Interviewer: The target is the transcription regulator PadR N-terminal domain-containing protein from Erysipelotrichaceae.

Target sequence: MAFQISGPMLEMCILAALDQEDSYGYKLTQSTAIPLGLSESTLYPVLRRLKKQGFLDVYDLNHDGRNRRYYAITPEGKRYYIELLAEWADLVKKISAVIQSDKDSCHVADGSA

Starting minibinder: MSERDRDRDRDRRDRREFIIELLEEFMRFFSKFVKLLKRLQKRADDSNGNSSPETRELLRESLENSMEMTDKIEEKFEELLEEAENG

Designer: Every structure and outcome here is a model's prediction, not a laboratory measurement.

Interviewer: What does I19S/E25Q do to the binder?

Designer: Predicted binding is about the same. I19 loses its contact with target D102, and E25 its faint touch on target M1 and F3, so neither seems to contribute much. The starting design remains the template, our best so far.

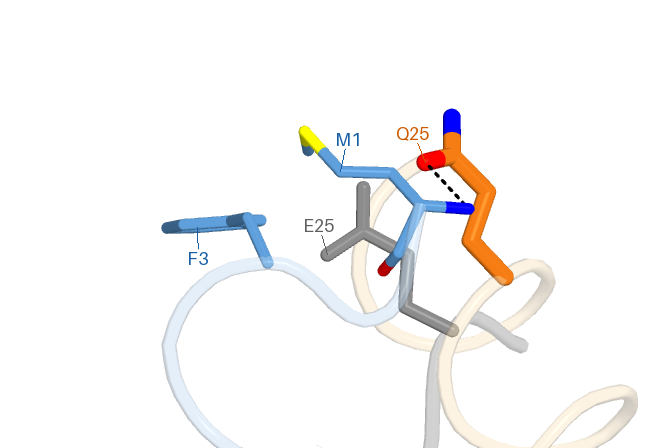
E25Q beside target M1 and F3, with the old side chain gray, the new one orange and target residues blue. Here and below, any dashes link polar atoms that lie close in one sampled model; the text follows the consensus of the predictions, so the two can differ.

Interviewer: What about T55Y, in the second helix?

Designer: Predicted affinity falls. T55 hydrogen-bonds to target D19 and rests against Y81 and I82. With tyrosine the model cannot place the binder reliably, perhaps because the ring is too bulky.

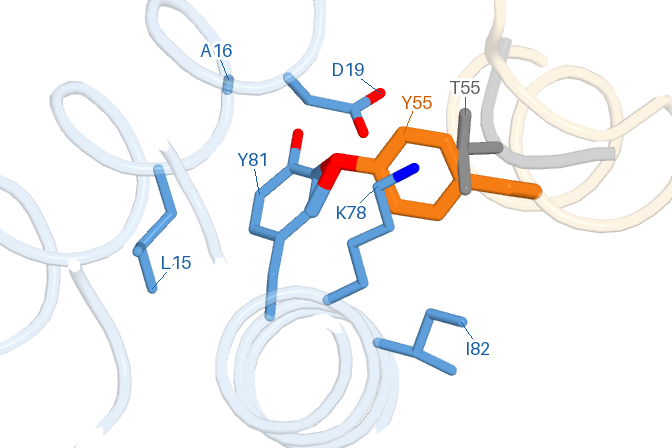
T55Y near target D19, K78, Y81 and I82.

Interviewer: And K76L, farther along that helix?

Designer: It is predicted to strengthen binding greatly. K76 lies against target I99 and forms a salt bridge with D102, whereas leucine makes no consistent contact in this candidate. Leucine suits helices, but the contacts don't explain the gain. K76L enters the template.

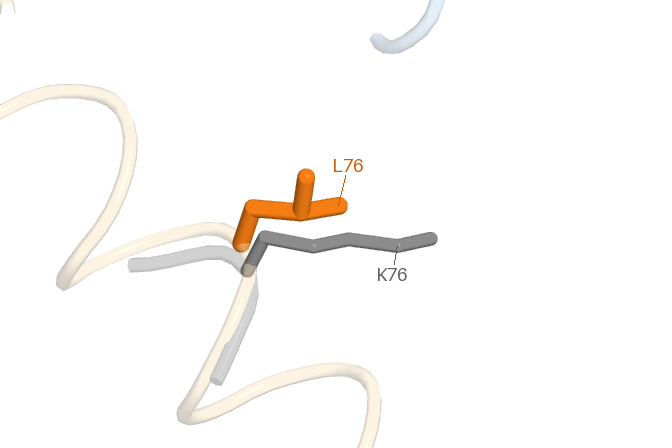
K76L, with the old binder overlaid on the new pose and no target residue close enough to draw.

Interviewer: How does E25G/L40V fare?

Designer: Predicted binding is much weaker. Glycine gives up a contact with target M1 and may loosen the first helix. L40 meets target C13 and A17, with a backbone hydrogen bond to Q20, while valine reaches only A16. Binder T55 also loses target D19. This candidate alone cannot separate the two mutations.

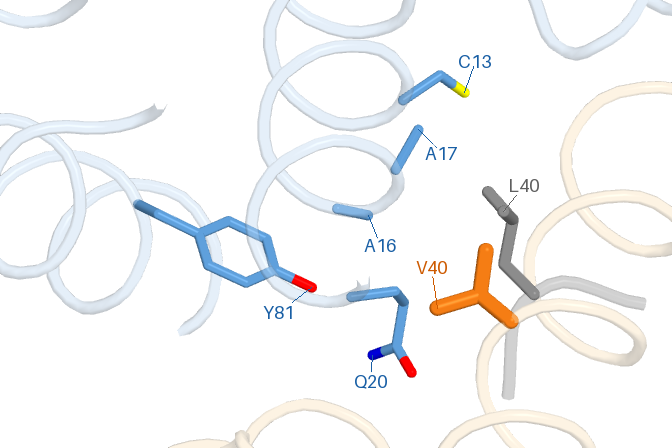
L40V among target C13, A16, A17 and Q20.

Interviewer: What happens with M69Q?

Designer: Predicted affinity drops sharply. M69, in the second helix, lies across target V92 and I95. Glutamine keeps only V92, the binder shifts, and binder F30 and T55 lose target M9 and D19, respectively. A few contacts form elsewhere, but a polar amide probably suits this hydrophobic patch poorly.

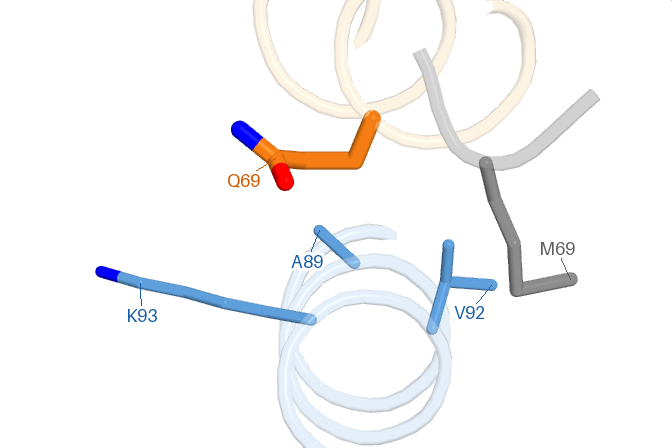
M69Q near target A89, V92 and K93, with the old binder overlaid on the new pose.

Interviewer: And E75P?

Designer: Predicted binding hardly moves, so the template stays. The salt bridge to target K103 goes, while binder I73 gains target I99 and binder F30 loses target M9. Proline usually disrupts helices, but may be tolerated this far toward the chain's end.

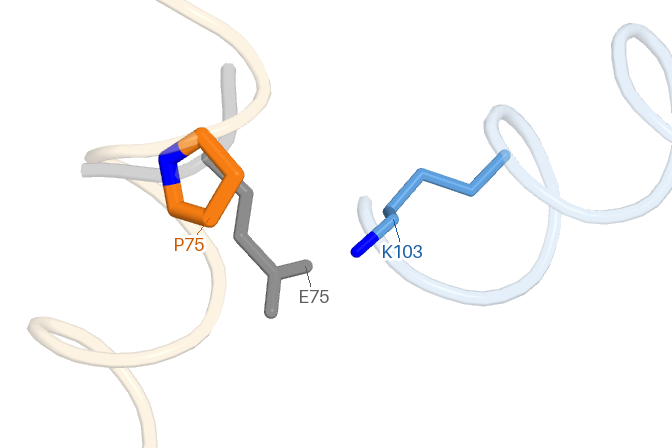
E75P beside target K103.

Interviewer: What about L36Y in the binder's first helix?

Designer: The candidate is far less likely to bind, by the model. The leucine nestles among target C13, T32, P35 and L36. Tyrosine leaves the binder's position uncertain, suggesting that its ring doesn't fit there.

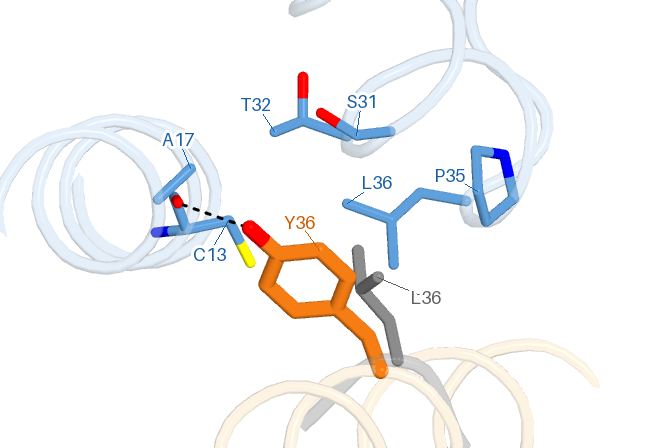
Binder L36Y among target C13, T32, P35 and L36.

Interviewer: What does E61V do?

Designer: It is predicted to weaken binding. E61, in the second helix, leans on target A89, which valine only grazes. Binder F26 loses target I5, and binder T55 loses target D19. The shorter, branched side chain may subtly change how the helix sits.

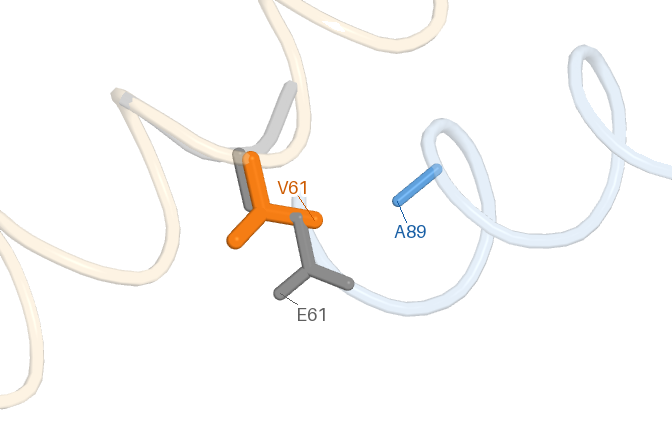
E61V beside target A89.

Interviewer: And F26I?

Designer: Predicted affinity falls steeply. F26, in the first helix, meets target I5, and with isoleucine no dependable arrangement emerges. Both are hydrophobic, so the ring's size or shape may matter.

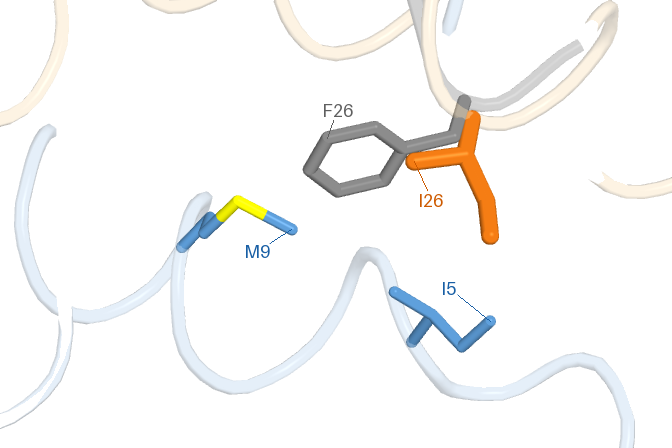
F26I near target I5 and M9.

Interviewer: What comes of F33L?

Designer: It is predicted to diminish binding greatly. F33 fills a hydrophobic site formed by target M9, M12, C13, L36 and W88. With leucine the model is unsure where the binder sits. The smaller side chain probably cannot span that site.

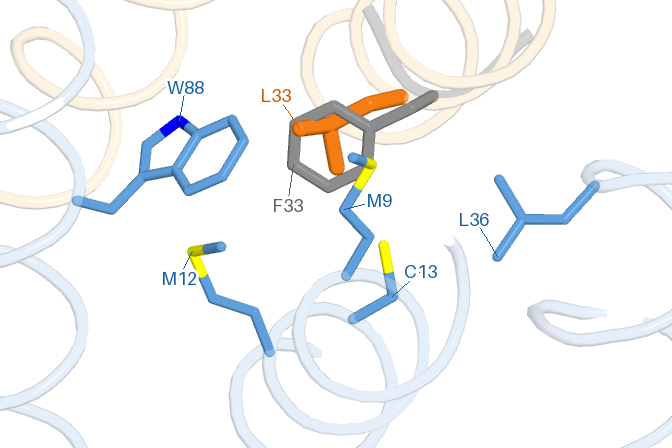
F33L overlaid on the earlier pose, among target M9, M12, C13, L36 and W88.

Interviewer: And L40V by itself?

Designer: Predicted binding is much weaker, so this mutation is damaging even without E25G. Valine keeps the backbone hydrogen bond to target Q20 but trades C13 and A17 for A16. Binder A44 loses target Q20, and binder T55 loses target D19. Leucine's reach seems to help seat this whole region.

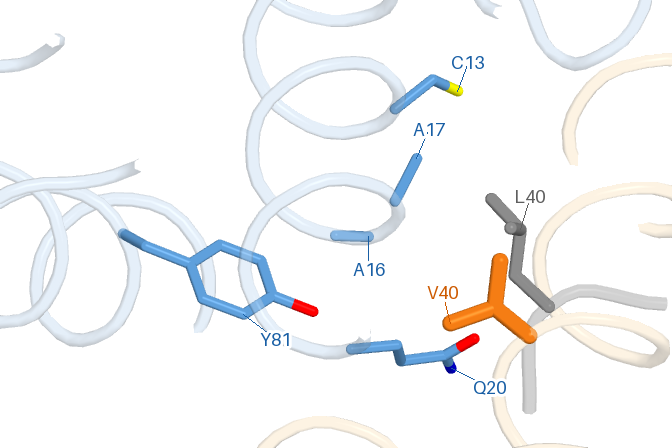
L40V beside target C13, A16, A17 and Q20.

Interviewer: How about F29Y/F33L?

Designer: Predicted affinity plunges. In the template, F29 touches target S6, M9, L36 and L38, beside the F33 site. The candidate has no trustworthy placement. F33L alone does the same, so the tyrosine's effect is unknown.

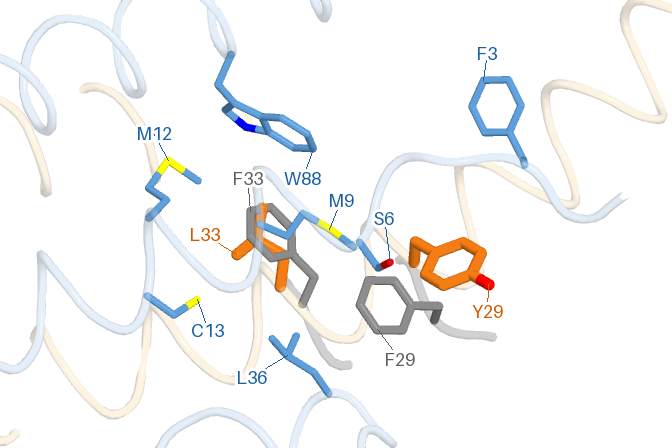
F29Y/F33L near target S6, M9, M12, C13, L36 and W88.

Interviewer: What does binder L36A do?

Designer: It is predicted to weaken binding severely. Alanine only brushes target C13 and P35, and loses T32 and L36. Taken with the tyrosine result, this suggests a site that needs filling but has limited room.

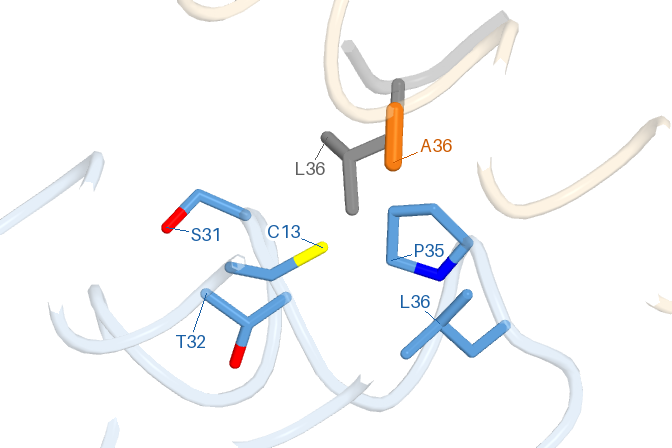
Binder L36A among target C13, T32, P35 and L36.

Interviewer: And N50R/S62A?

Designer: The pair is predicted to boost binding. N50, in the loop between the helices, touches target Q20 and hydrogen-bonds to its backbone. Arginine hydrogen-bonds to the backbone of target L18 and D19, lies along Q20 and E21, and forms a salt bridge with D22. S62A exchanges a hydrogen bond to target L85's backbone for light contact with L85, W88 and A89. A positive charge plausibly suits that acidic stretch, but neither mutation is tested alone. Both join the template.

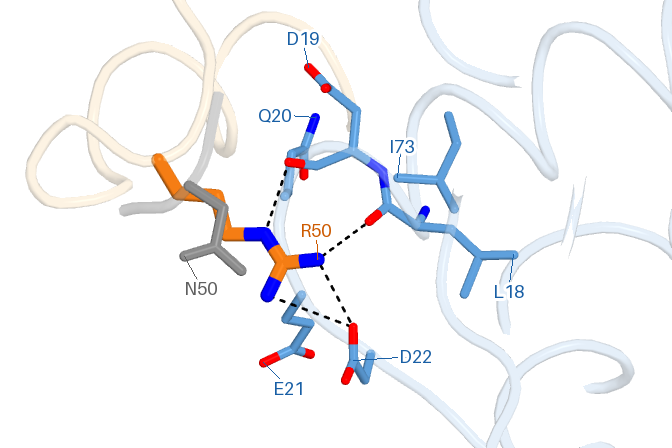
N50R beside target L18, D19, Q20, E21 and D22.

Interviewer: What about I19R?

Designer: Predicted affinity is essentially unchanged. Neither residue holds a lasting target contact at this first-helix position, so the new charge appears to have no partner. The template stands.

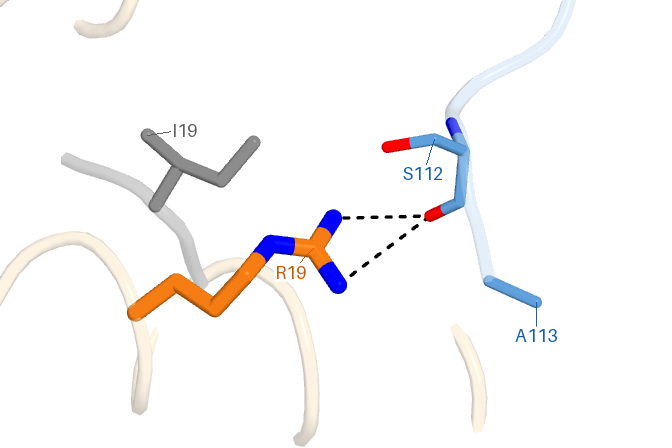
I19R near target S112 and A113.

Interviewer: And F29V/E79A?

Designer: Predicted binding stays about level, and neither is kept. Valine meets target I5 instead of S6 and M9, and alanine drops the salt bridge to K103. Binder F26 regains target I5, while binder T55 loses target D19 and I82. Both original side chains look replaceable, though opposing effects could cancel.

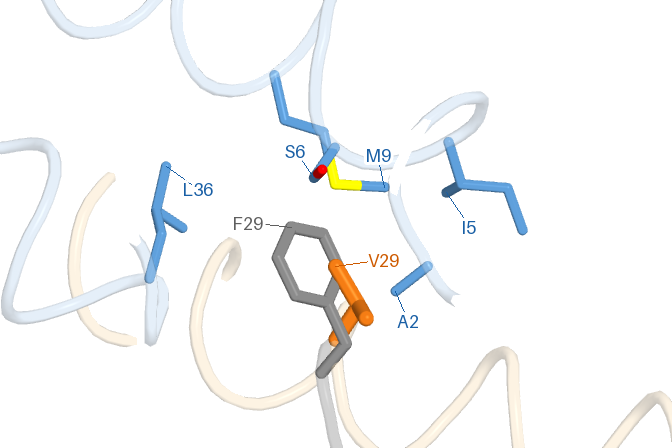
F29V near target I5, S6, M9 and L36.

Interviewer: What happens with T55S?

Designer: The candidate is about as likely to bind, by the model, so threonine stays. Serine keeps the hydrogen bond to target D19 and the contact with Y81. It loses I82, which binder E54 picks up. A small hydroxyl-bearing side chain seems sufficient.

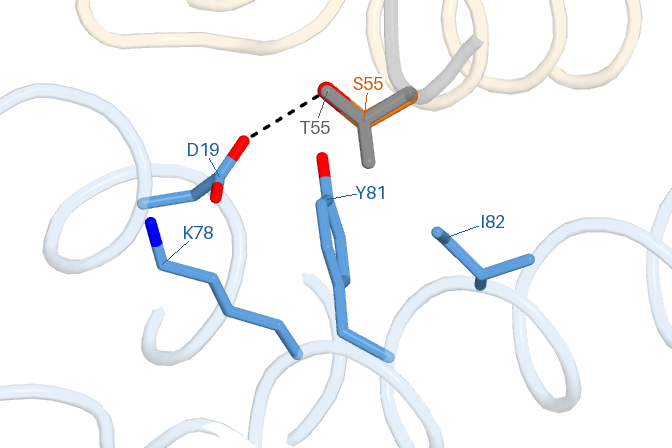
T55S among target D19, K78, Y81 and I82.

Interviewer: And D14E/N65A?

Designer: Predicted affinity holds steady, as does the template. Position 14 has no regular target contact either way. N65, in the second helix, hydrogen-bonds to target A89's backbone and touches V92, while alanine sits against A89 and K93. Those contacts may offset the lost bond.

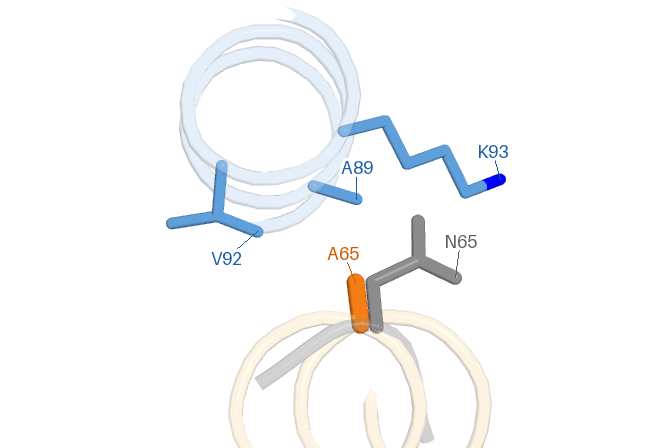
N65A beside target A89, V92 and K93.

Interviewer: What does F33L/L58F do?

Designer: Predicted binding is far weaker. In the template, F33 fills its hydrophobic site and L58 rests on target I82 and L85. With both mutations the model cannot settle on a complex. F33L could account for that, so L58F cannot be judged separately.

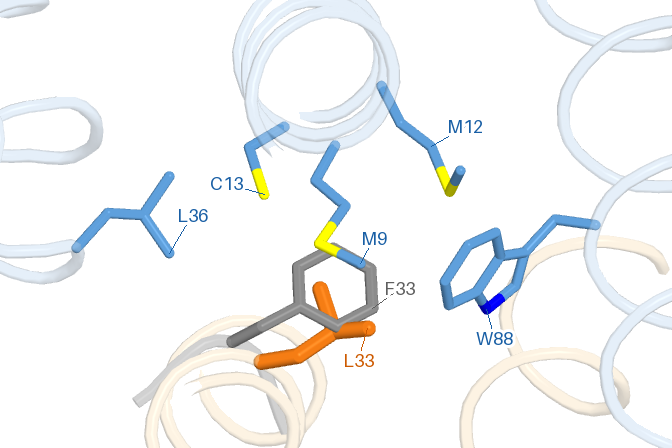
F33L overlaid on the earlier pose, beside target M9, M12, C13, L36 and W88.

Interviewer: Which design is best overall?

Designer: The one carrying N50R/S62A/K76L. Its predicted binding is much stronger than the starting design's, and its interface is modelled confidently. Here L76 does contact target I99.

Final sequence: MSERDRDRDRDRRDRREFIIELLEEFMRFFSKFVKLLKRLQKRADDSNGRSSPETRELLREALENSMEMTDKIEELFEELLEEAENG

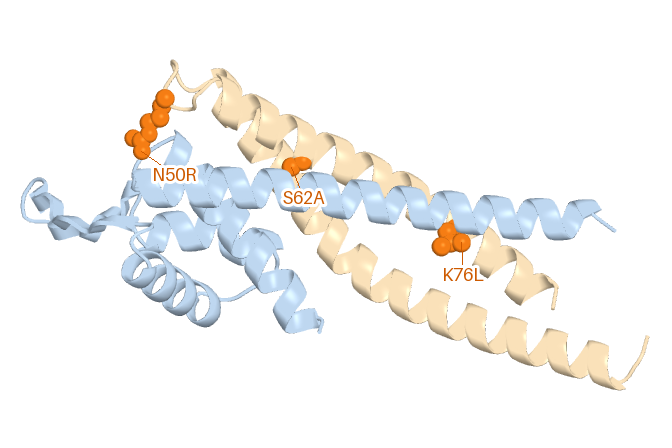
The whole final complex, with the target pale blue, the binder pale orange and side chains that differ from the start as orange spheres.

Interviewer: What does this target want from a binder?

Designer: The predictions favor well-fitted hydrophobic side chains on both helices. In the first, they favor phenylalanine at 33 against target M9, M12, C13 and W88, leucine at 36 by target T32 and P35, and leucine at 40 by target C13 and A17. Phenylalanine is also preferred at 26, although its target contact comes and goes. In the second, they favor methionine at 69 over target V92 and I95, leucine at 76 near target I99, and threonine or serine at 55 for target D19. Arginine at 50, facing the acidic target loop, is favored together with alanine at 62.

The salt bridges to target D102 and K103 appear dispensable. The predictions argue against shrinking binder residues 26, 33, 36 or 40, putting tyrosine at 36 or 55, placing valine at 61, or swapping M69 for polar glutamine.